# Side-chain changes in a minibinder against an Actinomycetes DDE-type integrase/transposase/recombinase

Target, a DDE-type integrase/transposase/recombinase from Actinomycetes (possibly one domain): TQASTMLAVDFFHVDCAITLQRLYCFFVIEVGSRSVHILGVTSHPDGPWTTQQIRNLLLDLGDRTADFQVLVRDRAGQFTASFDAVLADAGITTVRIPPRTPRANAYAERFVRTVRTEATDRMLIFGERHLRTVLAEY

Starting binder: ENYAILKLPDGSVVLVDRADNVANILLQRPDGSSNFFAIELDSADIRIERATLDPERDEVLVLIRYRRDGRTVNELFRVSVDRGELLSREVVQ

The predicted pose of the binder on its target:
């Protein structure tokens, strides 16, 4: 089956109440099972931070890392050559979605829509710790 | 959960998936260049049946099953790997 061999990653953002601080949530979807892992939350999703989150994921997956052949990502600047290299060293080929290709990462888009509809659009978020708590229960 | 992944001997990756009434075929080469084909079909009831390499022609064959006018249609798509072109599409039985 192809169902357990693909990962998809993306970011979504939330603007905090009062401060209007923008927080970014980095997540991964195991496409076959539709299982979602929240990799981290930050106000500054730069390349080194993003690469570290994927390293942490690979450690958490352990032996299961070998189940995955492909990780789908967009072309955002925080996905650097280091990000792709960490995955390649683990045997996972990154696939970069071409620009302006609607529906190309439908799995991530569906998740973001669901999270916004069921959680983040229905409540005020006051800071990073609060967002982490909301997402952990999700 | 319906998609197909094909890793080619040259290191290229073909990813075929679907969303709504669109079948997507992405060919990414080792250097990171890519070709993308968004194929609109008659219904959202789409199933990616198979993606395979014809090594003699350097072509990827993608078999897609979908619904048209209440009937099941199987359609074969051919993609040239070296040219990055959708060469043909043909309904098959």
């Amino acid at each position: 089956t192809q169902a357990s061999t693909m990962l998809a990653v993306d970011f979504f953002h939330v603007d905090c109440a009062i401060t209007l601080q923008r927080l970014y949530c980095f997540f991964v979807i195991e496409v076959g099972s539709r299982s979602v892992h929240i990799l981290g939350v930050t106000s500054h999703p730069d390349g080194p931070w993003t690469t570290q989150q994927i390293r942490n994921l690979l450690l958490d997956l352990g032996d299961r890392t070998a189940d995955f052949q492909v990780l789908v990502r967009d072309r955002a600047g925080q996905f650097t050559a280091s990000f792709d290299a960490v995955l390649a060293d683990a045997g996972i080929t990154t696939v970069r979605i071409p620009p302006r290709t609607p529906r190309a990462n439908a799995y991530a888009e569906r998740f973001v829509r669901t999270v916004r509809t069921e959680a983040t659009d229905r409540m005020l978020i006051f800071g990073e710790r609060h967002l982490r708590t909301v997402l952990a229960e999700y | 959960e319906n998609y197909a992944i094909l890793k080619l001997p040259d290191g290229s990756v073909v990813l075929v998936d679907r969303a709504d009434n669109v079948a997507n075929i992405l060919l990414q080469r080792p250097d990171g260049s890519s070709n993308f084909f968004a194929i609109e079909l008659d219904s959202a009831d789409i199933r990616i049946e198979r993606a395979t390499l014809d090594p003699e022609r350097d072509e990827v064959l993608v078999l897609i099953r979908y619904r048209r006018d209440g009937r099941t249609v199987n359609e074969l798509f051919r993609v040239s790997v070296d040219r990055g072109e959708l060469l043909s599409r043909e309904v098959v039985q």

All structures, and every gain, loss or lack of change described here, are computed rather than measured.

## 1. A4R

A4R leaves predicted binding essentially unchanged. Binder Ala4, on the first strand, only grazes target Gln2, and arginine finds no lasting partner. The starting design remains the parent.

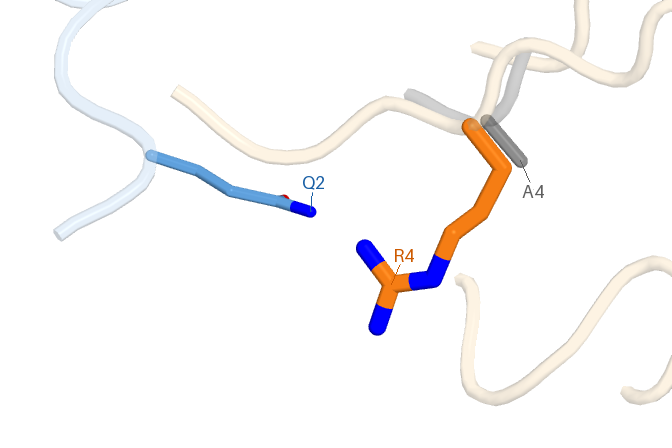
A4R beside target Gln2, with the old side chain gray, the new one orange and target residues blue. Only one of the repeated predictions is pictured each time, with dashes for its possible hydrogen bonds; the text goes by what most predictions agree on, which may be fewer bonds.

## 2. D31Y

The predicted effect of D31Y is neutral. Asp31, in a binder loop, brushes target Arg96, while tyrosine makes no steady contact, suggesting a peripheral position. The change is not kept.

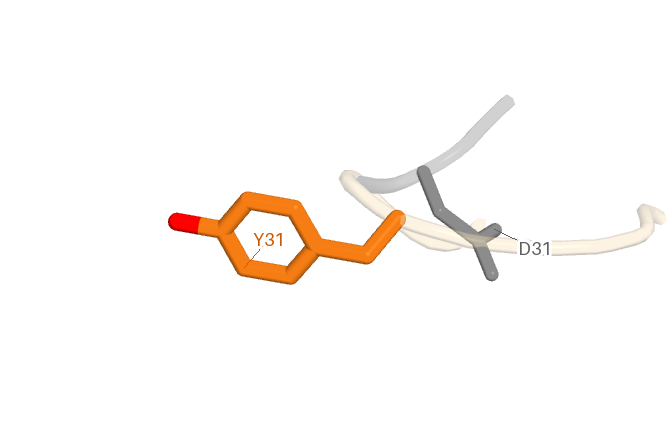
D31Y, with no target residue near enough to be drawn.

## 3. V13R

V13R is predicted to weaken binding greatly and is discarded. Val13, on the binder's second strand, rests against target Thr93 and Val95. The variant has no reliable bound arrangement, possibly because this largely nonpolar patch accommodates a charge poorly.

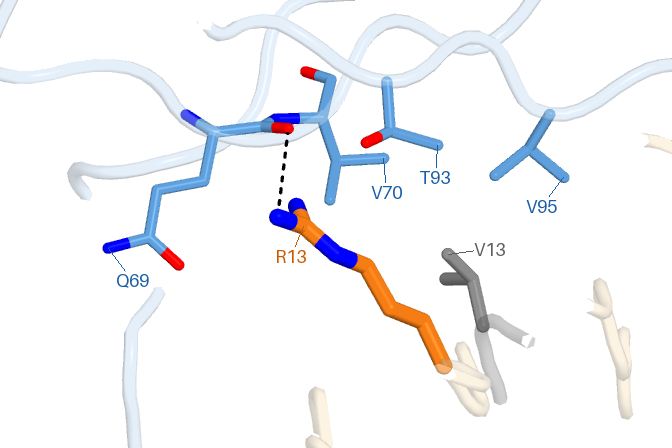
V13R with target Gln69, Val70, Thr93 and Val95.

## 4. Q28G

With Q28G, predicted binding is improved. Gln28, on the binder's third strand, hydrogen-bonds to the backbone of target Thr94 and Arg96 and lies against Val95; glycine keeps only a faint Val95 contact.

Removing the side chain may let the sheet settle differently: binder Leu15 gains target Val70, binder Asp17 gains target Tyr107, and binder Leu26 shifts from target Pro98 to Ile97. This variant becomes the parent.

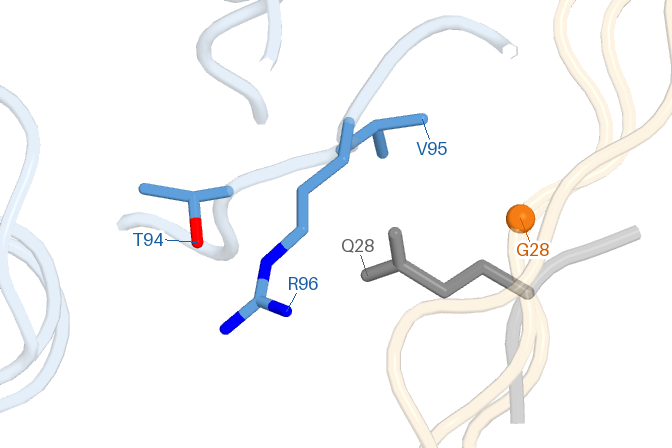
Q28G with target Thr94, Val95 and Arg96.

## 5. Y3F and S34Y

Together, Y3F and S34Y have a strongly negative predicted effect and are dropped. Binder Tyr3 hydrogen-bonds to target Thr5, while Ser34, on the binder's fourth strand, bonds to target Arg75 and the Arg96 backbone. No dependable complex is modelled. Losing the Tyr3 hydroxyl or crowding the serine's site could each be responsible.

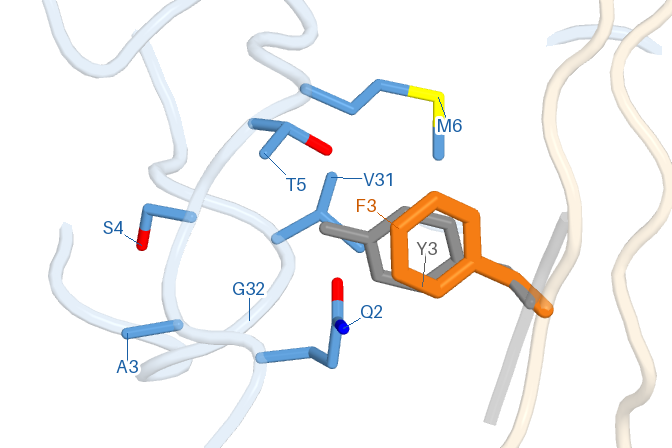
Y3F, with the variant laid onto the parent's pose, near target Thr5, Met6, Val31 and Gly32.

## 6. N2D

Predicted affinity is lower with N2D, so the parent stays. Binder Asn2, in the N-terminal loop, has no stable contact, and aspartate only skims target Arg34 and Tyr107. Neighbouring binder Glu1 loses its Arg34 salt bridge and Tyr107 contact, though these losses may not explain the decline.

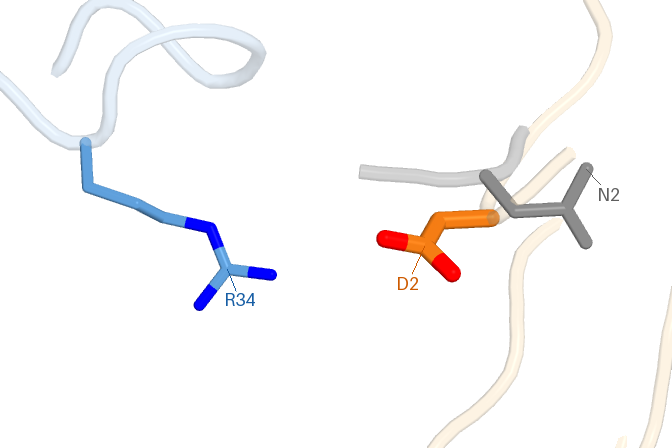
N2D beside target Arg34.

## 7. V13T and L26R

The modelled interaction gets much weaker with V13T and L26R, and neither is kept. Binder Val13 and Leu26 both cover target Val95, with Leu26 also reaching Ile97. The variant finds no convincing placement. Added polarity over this hydrophobic surface is a plausible cause, but the two contributions cannot be separated.

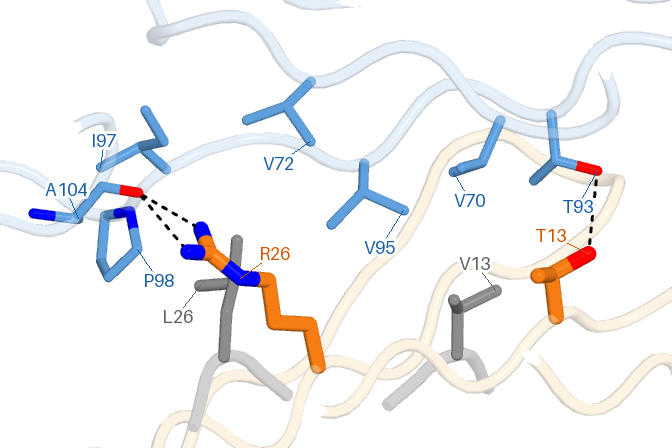
L26R and V13T with target Val70, Val72, Thr93, Val95 and Ile97.

## 8. L15I and A19L

L15I and A19L, both on the binder's second strand, are predicted to strengthen binding. Ile15 keeps leucine's contacts with target Met6 and Val70 and adds Val95. Where Ala19 hardly reaches target Arg110, Leu19 lies against Ala106, Tyr107 and Arg110 on a target helix.

The backbone of binder Arg18 also gains a hydrogen bond to target Tyr107, and binder Leu26 reaches target Val72. Fuller nonpolar packing probably helps, and both changes enter the parent.

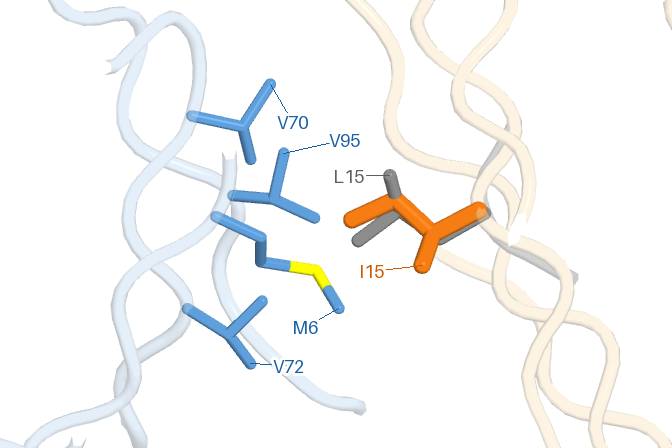
L15I with target Met6, Val70, Val72 and Val95.

## 9. A4N and G28V

Predicted binding is sharply reduced by A4N with G28V, and the pair is set aside. Binder Ala4 has no steady contact and Gly28 sits just within reach of target Val95; the variant yields no trustworthy complex. Since position 4 tolerates arginine, the likelier cause is a branched valine crowding position 28, although this is not tested alone.

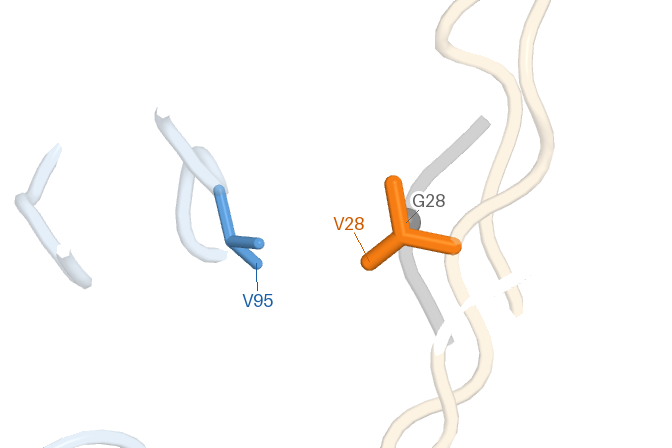
G28V beside target Val95.

## 10. L19Y

L19Y makes little difference to predicted affinity. Binder Tyr19 keeps target Arg110 and hydrogen-bonds to Arg113, but gives up leucine's packing on Ala106 and Tyr107. The gains and losses appear to balance, and Leu19 stays.

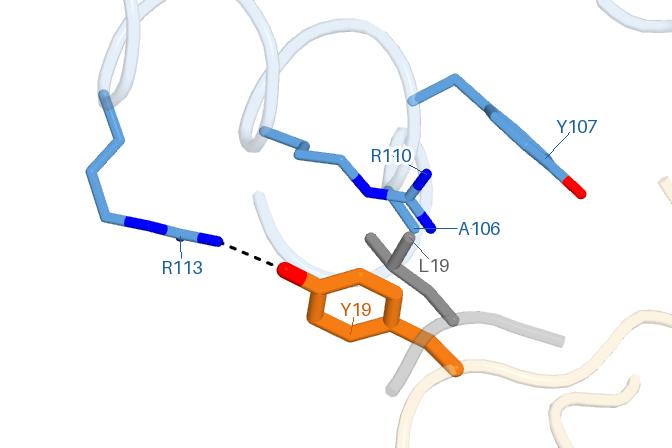
L19Y with target Ala106, Tyr107, Arg110 and Arg113.

## 11. D17E

Predicted binding is unchanged by D17E, which is not retained. Both acids lie against target Tyr107 from the binder's second strand, so the extra methylene brings no new partner.

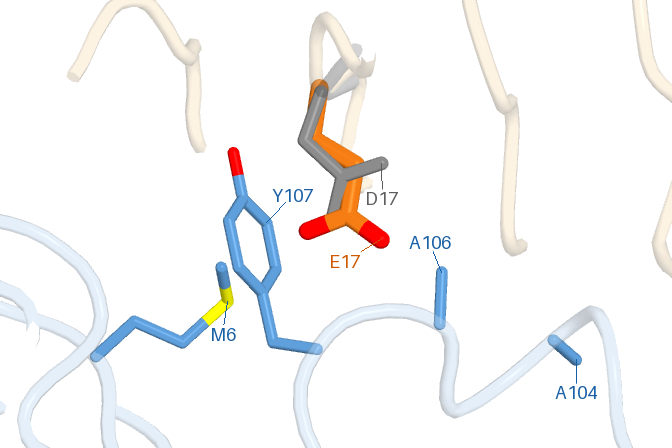
D17E with target Met6, Ala104, Ala106 and Tyr107.

## 12. I5F and A38G

I5F with A38G gives much lower predicted affinity and is rejected. Ile5, on the binder's first strand, packs against target Thr5, Met6 and Val70, whereas phenylalanine contacts Gln69 and Val70. Binder Tyr3 and Arg18 also lose hydrogen bonds to the target.

The ring may fit poorly. Binder position 38 has no steady contact in either form, but glycine there could loosen the fourth strand.

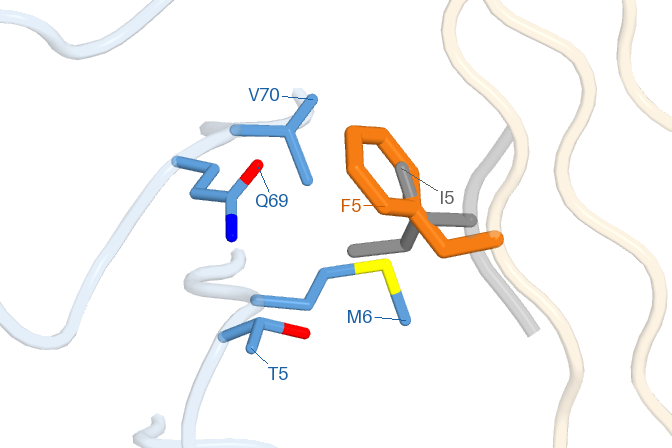
I5F with target Thr5, Met6, Gln69 and Val70.

## 13. I5T and V13W

The combined predicted effect of I5T and V13W is neutral, and the parent stands. Binder Thr5 keeps only slight contact with target Thr5 and Met6, while binder Trp13 spreads from target Val95 across Gln69, Val70 and Thr93. One change may offset the other. The fit of tryptophan suggests that size alone does not explain the V13R result.

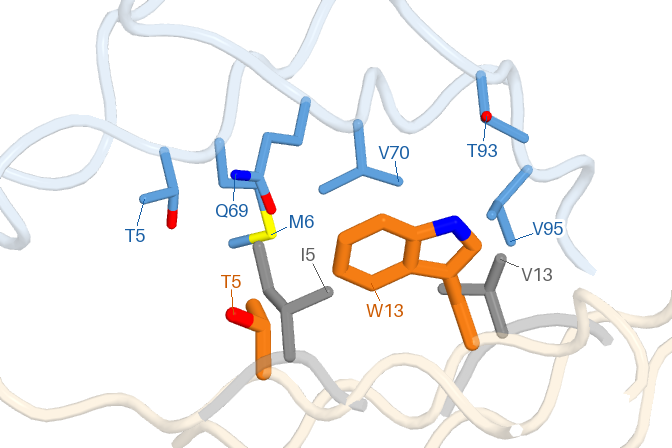
V13W and I5T with target Thr5, Met6, Gln69, Val70, Thr93 and Val95.

## 14. E1P

With E1P the modelled interaction stays about as strong. Binder Glu1 forms a salt bridge with target Arg34 and a backbone hydrogen bond with Gly32; proline simply rests against both. Those polar bonds therefore seem dispensable. The change is not adopted.

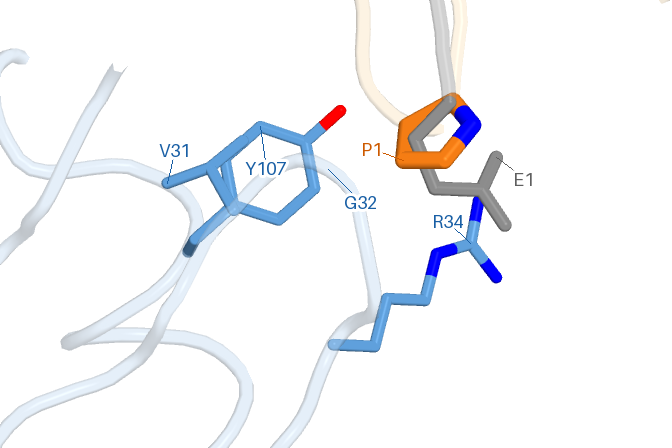
E1P with target Val31, Gly32, Arg34 and Tyr107.

## 15. Y3F and S34Y

On the current parent, Y3F and S34Y are predicted to weaken binding severely, and both are dropped. Binder Tyr3 here bonds to target Ala3, Thr5 and Met6, and binder Ser34 to target Arg75 and Arg96. As in variant 5, no credible complex emerges, so the packing gained since then does not appear to compensate.

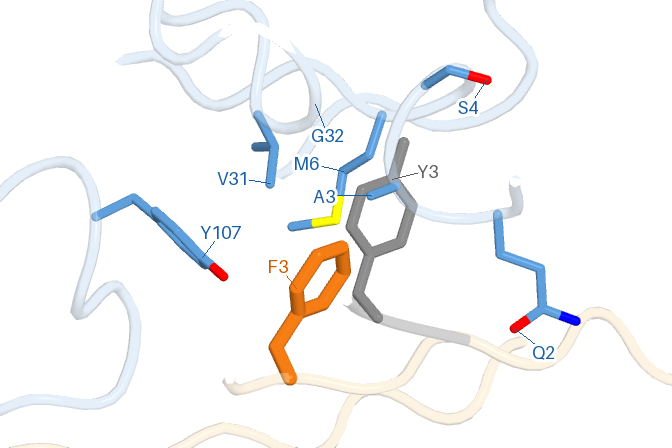
Y3F with target Ala3, Met6, Val31 and Gly32.

## 16. E1Q and D17L

The predicted effect of E1Q with D17L is positive. Binder Gln1 loses glutamate's contacts with target Gly32 and Arg34. Binder Leu17 keeps target Tyr107 and adds Met6, which binder Tyr3 releases.

Replacing an acid with a hydrophobe between these two target residues is the likelier benefit, although it is not isolated. The gain comes despite binder Arg18 now lying near the like-charged target Arg34. This variant becomes the parent.

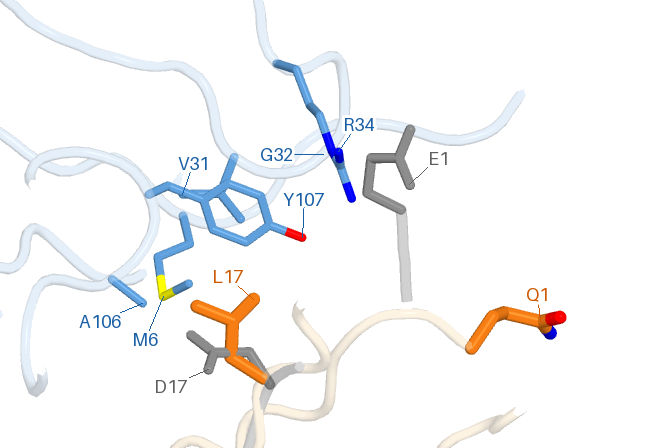
D17L and E1Q with target Met6, Gly32, Arg34 and Tyr107.

## 17. V13N and R18L

Predicted affinity holds level with V13N and R18L, which are not carried forward. Binder Asn13 trades valine's packing on target Val95 for glancing contacts with Val70, Thr93 and Val95. Binder Leu18 removes the charge near target Arg34 and keeps the backbone bond to Tyr107. Reduced repulsion may balance poorer packing.

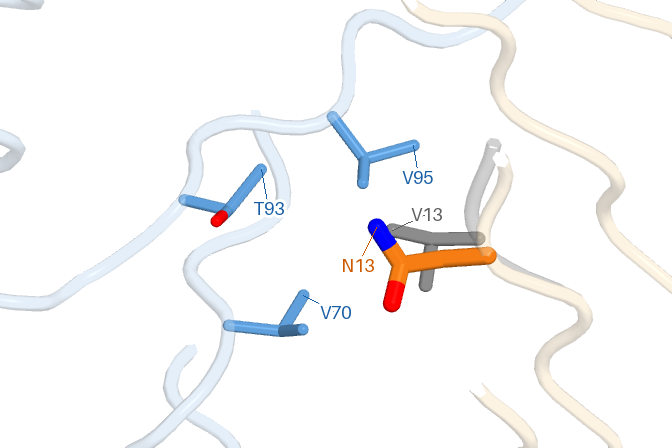
V13N with target Val70, Thr93 and Val95.

## 18. D20E and S34I

D20E with S34I greatly reduces predicted binding, and the parent is retained. Asp20, in a binder loop, forms a salt bridge with target Arg110, and binder Ser34 bonds to target Arg75 and Arg96 beside Pro98. The variant cannot be placed with confidence. Glutamate preserves the charge whereas isoleucine removes a hydroxyl and adds bulk, making S34I the more probable cause.

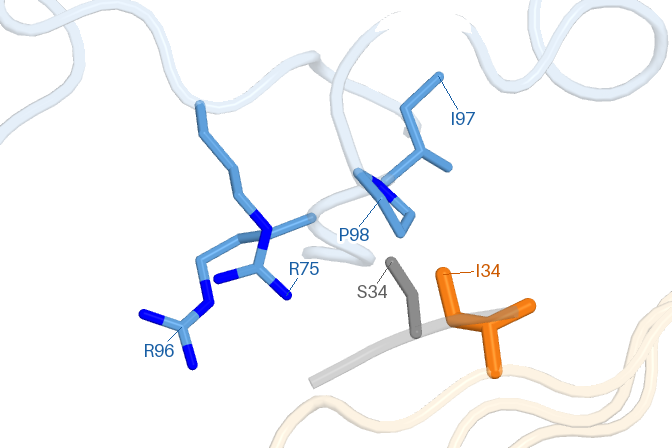
S34I with target Arg75, Arg96, Ile97 and Pro98.

## Final design and target preferences

The best design is variant 16, carrying E1Q, L15I, D17L, A19L and Q28G. Its interface is confidently modelled, and its predicted binding is far stronger than that of the starting design.

Final binder: QNYAILKLPDGSVVIVLRLDNVANILLGRPDGSSNFFAIELDSADIRIERATLDPERDEVLVLIRYRRDGRTVNELFRVSVDRGELLSREVVQ

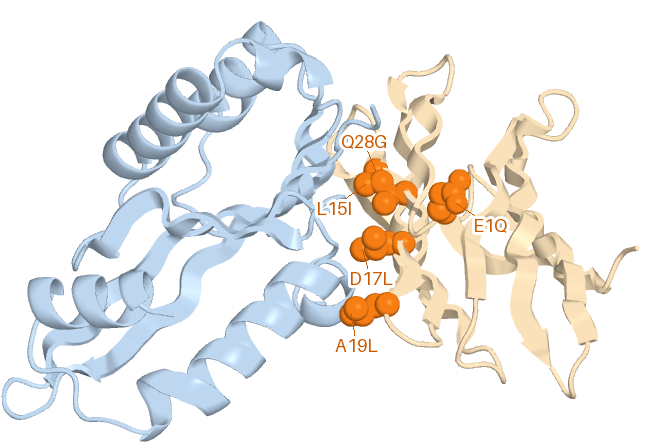
The final complex, with the target pale blue, the binder pale orange and side chains that differ from the start as orange spheres.

The predictions favor aliphatic side chains across the binder's sheet. Binder Ile5, Val13, Ile15 and Leu26 cover target Met6, Val70, Val72, Val95 and Ile97. Binder Leu17 and Leu19 extend this surface to the target helix at Ala106, Tyr107 and Arg110, and binder Phe36 covers target Pro98 through Ala104. Glycine is preferred to glutamine at binder position 28.

Around this core, the models favor keeping the hydrogen bonds from binder Tyr3 to target Thr5 and from binder Ser34 to target Arg75 and Arg96, along with the salt bridge from binder Asp20 to target Arg110. The salt bridge from binder position 1 appears unnecessary.

The predictions disfavor arginine at binder position 13 and aspartate at position 2. On the evidence of paired changes only, they also argue against phenylalanine at 3 or 5, arginine at 26, valine at 28 and bulky replacements for Ser34.